The target was a VanZ family protein from Bacteria candidate phyla.

Target sequence: MSVRALWWVLFLGYAGVIFWLSDSPLPPGVPFIELPGADRAYHFFEYGLLALLGLQAFSPPTRRRLWGVLVLCWLYGLSDEIHQIWVPGRTADLLDWLVDGLGIFTAGWLWMRWRRL

Starting minibinder sequence: KEEEIADYALLAFVILNLIFVSITVDIVSEELKEVEKEEAEEDDEETKEELKTLRKMLAGLEIIKLIAYIMVIYIATEIAIRERAKKKR

In silico complex, binder last:
Amino acid sequence: MSVRALWWVLFLGYAGVIFWLSDSPLPPGVPFIELPGADRAYHFFEYGLLALLGLQAFSPPTRRRLWGVLVLCWLYGLSDEIHQIWVPGRTADLLDWLVDGLGIFTAGWLWMRWRRL
Amino acid sequence: KEEEIADYALLAFVILNLIFVSITVDIVSEELKEVEKEEAEEDDEETKEELKTLRKMLAGLEIIKLIAYIMVIYIATEIAIRERAKKKR
């Protein structure tokens, strides 16, 4: 399996795991996750990692493809928030989606600087 | 100098991500153990559903942790290669 195929497996698998986890109600006995700041931090890093995997999977990148990847990841986050309307115990939250975007574009900017783009 | 800052900023980002998910895994694992103990003492449907949810959550977080770990190793290795190349100049 090629290195690019490996990055695609990681990217798509990770996106699938995000959906799989968001498809369950939050358990009441996990107090760290119940804290609003911790939930926001989780979204930030969760979607930041998604962006990094997507950028690696689309190598070698053009500038257009890089921005396309970031927008795609952010739209995926929106679809995941919309999905949560149908999950018992979960709510769609605009602030989570905005924080998803912060994570995506922060990680994307750092990745581009790391790649000297 | 700015490029070196970007290298270490990205590394810090992925390390913080790994640390955060590792803490989350530990918390969920501890909660699962407590609920398993409760289910062994009283077998009801609410406890069974909570176990199912926690097991799914832990499984998913373990996968995320592995992916985060892979990313840390990858970024750290690439930075180390760059530092090695700089010293040979």

All structures and outcomes here came from computational prediction, and none was measured in an experiment.

Step 1 introduced L61R+R82F, and the variant ranked far worse than the starting design. Binder Leu61 had rested against target Tyr42, while binder Arg82 had touched target Trp114 and hydrogen bonded to its backbone. The pair put a charge at an aromatic contact and removed a hydrogen-bonding side chain. The variant could not be placed on the target reliably, so the cause remained unclear. The starting design was kept.

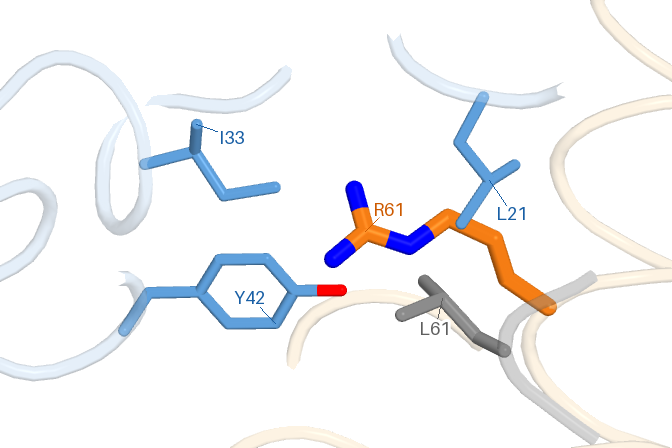
L61R overlaid on the earlier design's pose near target Leu21, Ile33 and Tyr42, with the old side chain gray, the new one orange and target residues blue. Throughout, dashed lines are the polar contacts of just the one model drawn; the description keeps to bonds found in a majority of the models.

In step 2, I64Q ranked better. Ile64, in the binder's second helix, had lain against target Tyr14 and Val17. Glutamine kept both contacts, reached target Leu21 and hydrogen bonded to target Tyr42 and Glu46. Its amide probably supplied partners for polar groups that isoleucine could not satisfy on this largely hydrophobic surface. This became the best design so far.

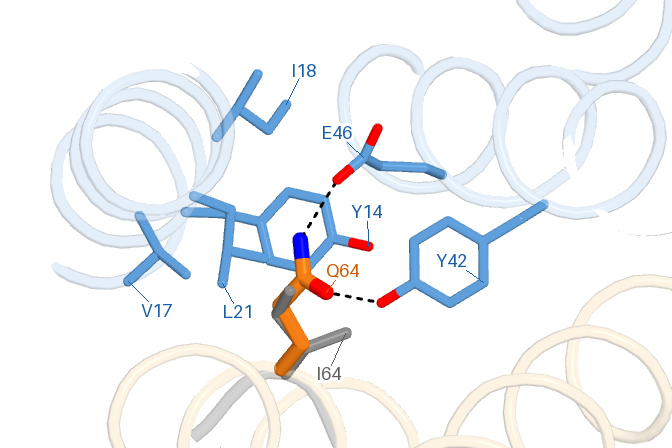
I64Q among target Tyr14, Val17, Ile18, Leu21, Tyr42 and Glu46.

Step 3, F13Y+L54F, left the ranking about the same. At binder position 13, tyrosine stayed against target Phe44, Phe45, Ala107 and Leu110, trading Gly48 for Leu52, and its hydroxyl found no hydrogen-bond partner. Binder Phe54 added target Val30 to the existing Pro27 contact. Both sites appeared to have room for more bulk, but the pair was not kept.

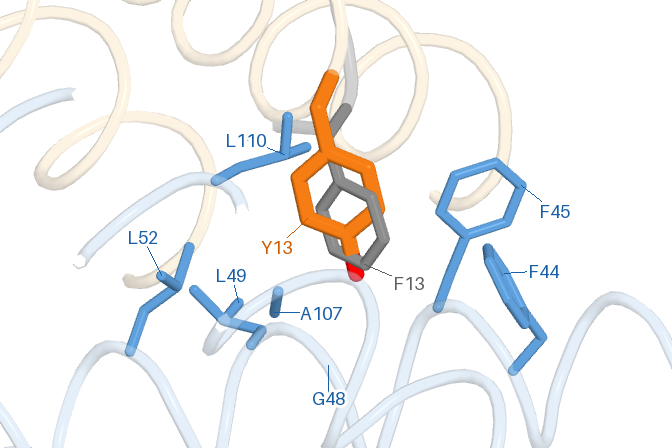
F13Y beside target Phe44, Phe45, Gly48, Leu49, Leu52, Ala107 and Leu110.

Predicted binding grew stronger with T24M+T53L in step 4. Met24, in the binder's first helix, kept threonine's contacts with target Phe32 and Tyr42 but lost Ile33. Leu53, in the second helix, touched target Pro25 as well as Pro27. Longer nonpolar side chains plausibly suited these aromatic and proline rings better than threonines, although neither substitution was tried alone. Both joined Gln64 in the best design so far.

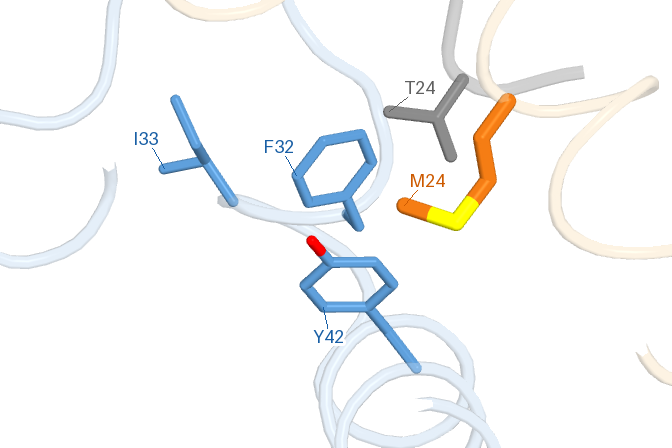
T24M next to target Phe32, Ile33 and Tyr42.

For E31Q+Y74E, step 5, the ranking barely moved. Binder Gln31 kept target Gly29 but lost Val30. Binder Tyr74 had touched target Trp7, Gln56 and Trp114 and hydrogen bonded to Gln56 and Arg115, whereas glutamate retained only the Trp7 contact. Losing so much at no evident cost suggested that those interactions were dispensable. The step 4 design stayed in place.

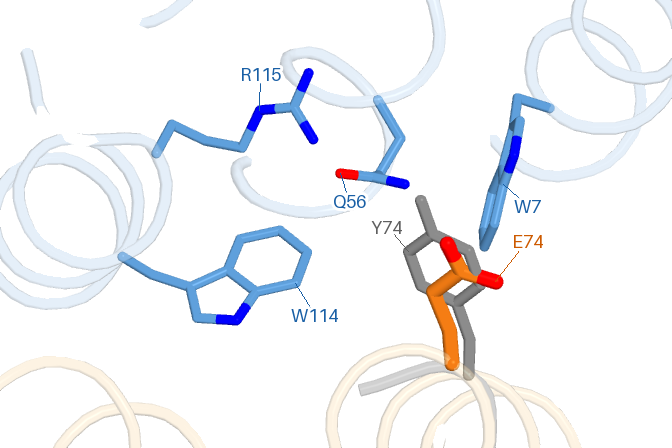
Y74E with target Trp7, Gln56, Trp114 and Arg115.

Step 6 tried E50Y, with no real change in predicted binding. Binder Glu50 had touched only target Pro28. Tyrosine spread across Pro27, Pro28 and Gly29 of that loop and hydrogen bonded to the Gly29 backbone. Contacts lost by binder Val28 and Glu31 may have offset this gain, and the substitution was set aside.

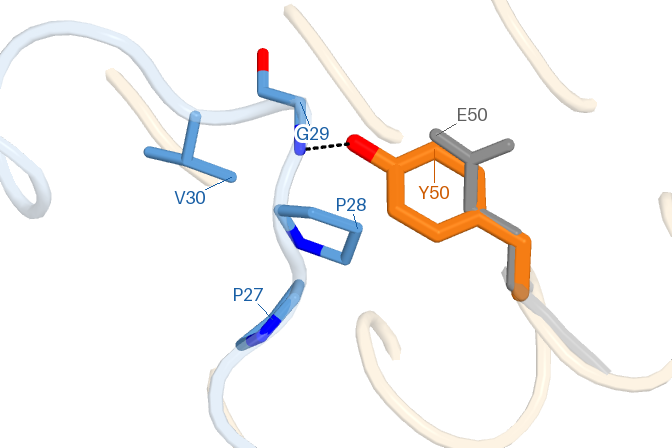
E50Y at target Pro27, Pro28, Gly29 and Val30.

L10I+M57F, in step 7, ranked level with the best design so far. Isoleucine at binder position 10 kept target Leu110 and Trp114 and exchanged Leu52 for Trp111. Phenylalanine at binder position 57 added target Val30 to methionine's contacts with Pro27 and Phe32. Both sites stayed hydrophobic, which may explain the tolerance. Neither substitution was carried forward.

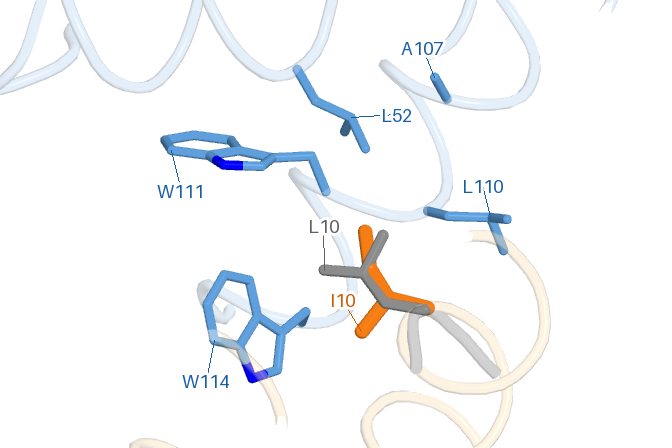
L10I near target Leu52, Ala107, Leu110, Trp111 and Trp114.

Step 8 combined F20M+M24W and ranked about the same. Binder Met20 kept target Tyr42 and Phe45 but lost Ala41, while binder Trp24 added target Ile33 and Ala38 to its Phe32 and Tyr42 contacts. Shifting bulk one turn along the helix seemed to cover this patch about equally well, and the pair was dropped.

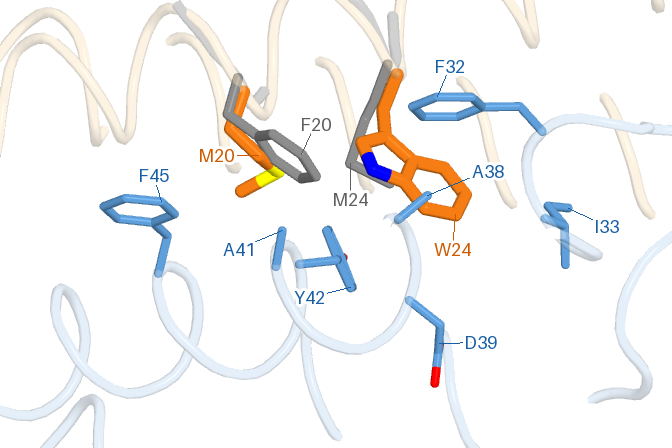
F20M+M24W with target Phe32, Ile33, Ala38, Asp39, Ala41, Tyr42 and Phe45.

With F20V in step 9, predicted binding was essentially unchanged. Binder Phe20 had touched target Ala41, Tyr42 and Phe45, and the much smaller valine reached only Phe45. The ring therefore appeared to contribute less than its contacts implied. Phe20 was retained.

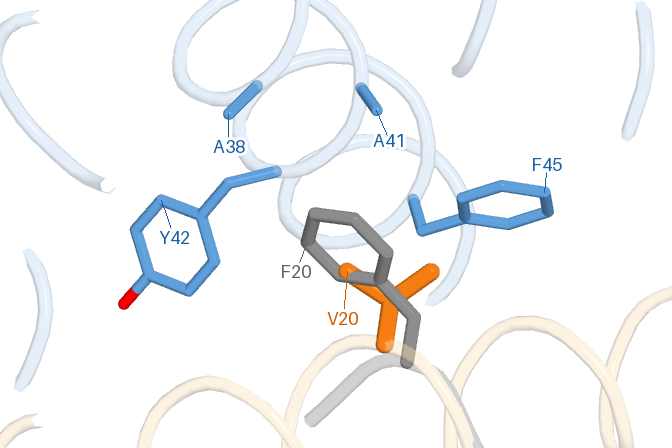
F20V facing target Ala38, Ala41, Tyr42 and Phe45.

Step 10, I67R+A68Q, made predicted binding far weaker. Binder Ile67 had sat against target Tyr14 and Leu53. Arginine lost the latter contact, touched target Gly13 and hydrogen bonded to the backbone of target Leu10. Binder Gln68 pressed on target Leu49, which alanine had only grazed. Further away, binder Asp7 lost its salt bridge to target Arg116. Large polar side chains probably fitted this hydrophobic patch poorly, though their effects could not be separated. Both were discarded.

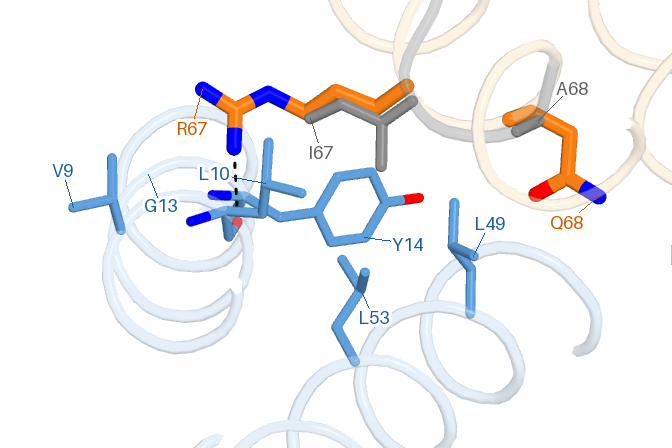
I67R+A68Q near target Val9, Leu10, Gly13, Tyr14, Leu49 and Leu53.

In step 11, L53F+Y74F ranked worse. Phenylalanine at binder position 53 kept target Pro27 but touched Leu26 instead of Pro25. Binder Phe74 preserved the ring contacts and lost the hydrogen bonds to target Gln56 and Arg115. Since those bonds had also vanished in step 5 without a penalty, position 53 was the likelier, though unproven, cause. The step 4 design remained the reference.

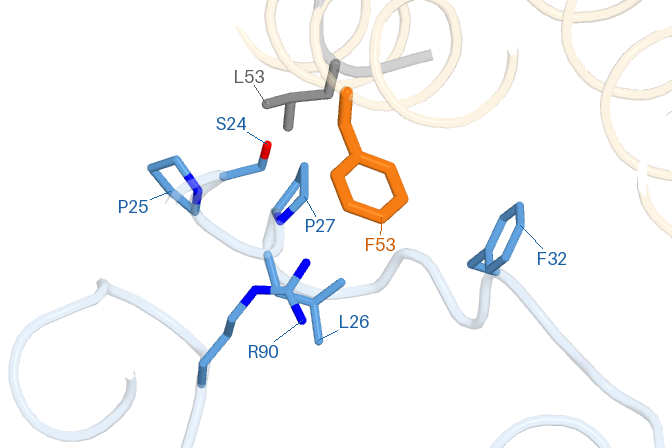
L53F beside target Ser24, Pro25, Leu26, Pro27, Phe32 and Arg90.

The ranking held steady for E3K+F20L in step 12. Binder Lys3 replaced a salt bridge to target Arg116 with a pairing of like charges, while the backbone hydrogen bond persisted. Binder Leu20 kept target Ala41 and Tyr42 but lost Phe45. The salt bridge near the binder's N-terminus thus seemed to matter little. The pair was not adopted.

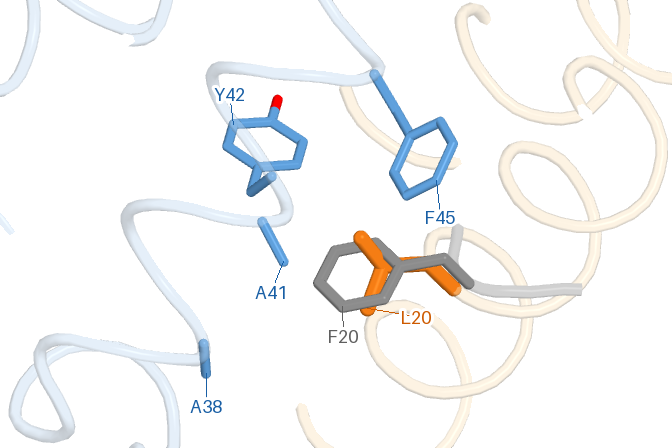
F20L near target Ala38, Ala41, Tyr42 and Phe45.

Predicted binding was weaker with F20K+L53I, step 13. Binder Lys20 lay against target Tyr42 and Phe45 without a salt bridge to compensate for its charge. Binder Ile53 touched the same target prolines as leucine had, and binder Lys56 lost its hydrogen bond to target Ser24. Position 20 had accepted several nonpolar residues, so the charge was a plausible cause, but isoleucine's branched shape could also have contributed. Neither was kept.

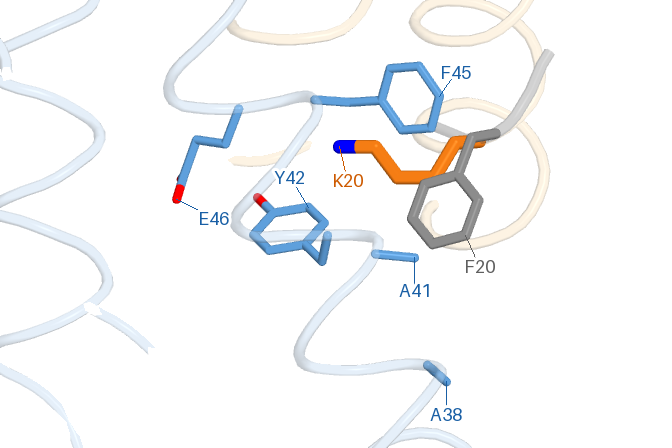
F20K with target Ala38, Ala41, Tyr42, Phe45 and Glu46.

Step 14 tested L61E, which ranked on a par with the best design so far. Binder Glu61 replaced leucine's nonpolar contact with target Tyr42 by a hydrogen bond to the same residue. Tyrosine offers both a ring and a hydroxyl, so the two interactions may have been of similar worth. Leu61 stayed.

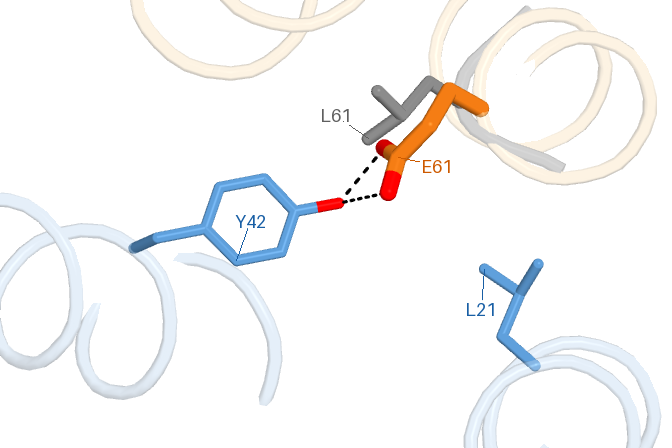
L61E next to target Leu21 and Tyr42.

K56M+I67T ranked worse in step 15. Binder Lys56 had hydrogen bonded to target Ser24 and the Trp20 backbone, while methionine kept only a nonpolar contact with Trp20. Binder Thr67 still touched target Tyr14 and Leu53 and added Leu49, but brought a hydroxyl into that hydrophobic patch. Either the lost bonds or the added polarity could have been responsible, and the pair was rejected.

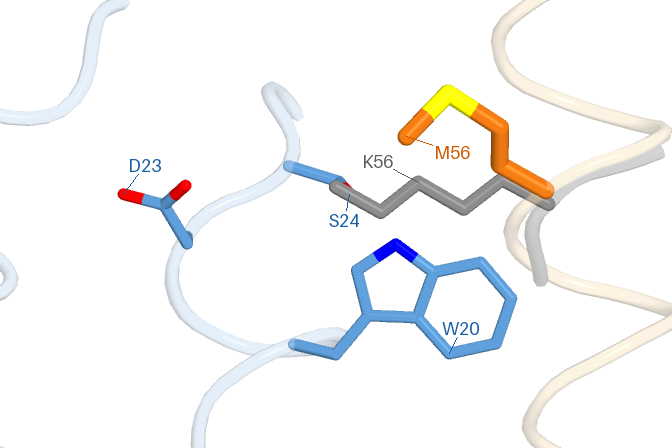
K56M by target Trp20, Asp23 and Ser24.

In step 16, F20W+E31S made no appreciable difference to predicted binding. Binder Trp20 added target Phe32 and Ala38 to phenylalanine's contacts, while the short binder Ser31 only brushed target Gly29, Val30 and Pro31. The effects may have cancelled, or both may have been small. The step 4 design was kept.

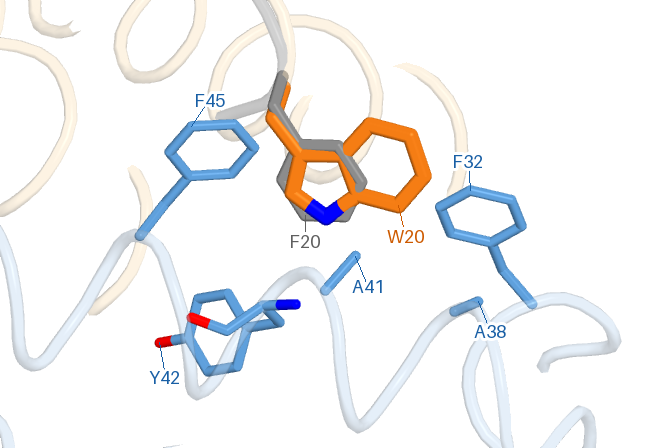
F20W among target Phe32, Ala38, Ala41, Tyr42 and Phe45.

Step 17, L10F+E50D, ranked better. Binder Phe10 kept leucine's contacts with target Leu52, Leu110 and Trp114 and added Trp111, spanning a patch that leucine and isoleucine had each covered only in part. Binder Asp50 touched target Pro28 just as glutamate had. The aromatic ring was the likelier source of the gain, although it was not tested alone. Both substitutions were carried forward.

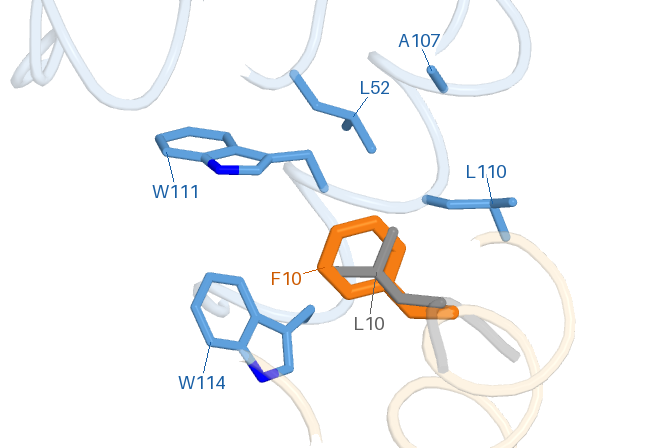
L10F with target Leu52, Ala107, Leu110, Trp111 and Trp114.

The best design overall carried L10F+T24M+E50D+T53L+I64Q. It ranked far better than the start, and its interface was predicted with confidence.

Final sequence: KEEEIADYAFLAFVILNLIFVSIMVDIVSEELKEVEKEEAEEDDEETKEDLKLLRKMLAGLEIQKLIAYIMVIYIATEIAIRERAKKKR

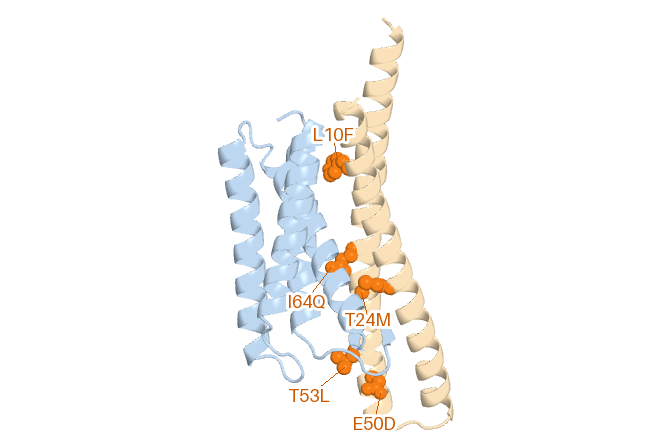
The final complex, with the target pale blue, the binder pale orange and side chains that differ from the start as orange spheres.

Against this target, the predictions favored two largely hydrophobic helical faces with a few well-placed polar groups. On the binder's first helix, aromatic Phe10 and Phe13 covered the target surface formed by Phe44, Leu52, Leu110, Trp111 and Trp114, and nonpolar Met24 met target Phe32 and Tyr42. On the second helix, binder Leu53 lay on target Pro25 and Pro27, while binder Ile67 and Met71 covered the hydrophobic surface around target Trp7, Tyr14, Leu49 and Leu53. The clearest polar preference was glutamine at binder position 64, hydrogen bonded to target Tyr42 and Glu46. Binder Lys56, bonded to target Trp20 and Ser24, also appeared worth keeping.

Binder position 20 accepted nonpolar residues from valine to tryptophan, and positions 3, 31, 50 and 74 tolerated varied side chains. Extra contacts alone did not ensure a better ranking. The predictions argued against polar or charged residues at binder positions 67 and 68, lysine at 20, replacing Leu53 with phenylalanine or isoleucine, and L61R+R82F, though each of these cautions rested on paired substitutions.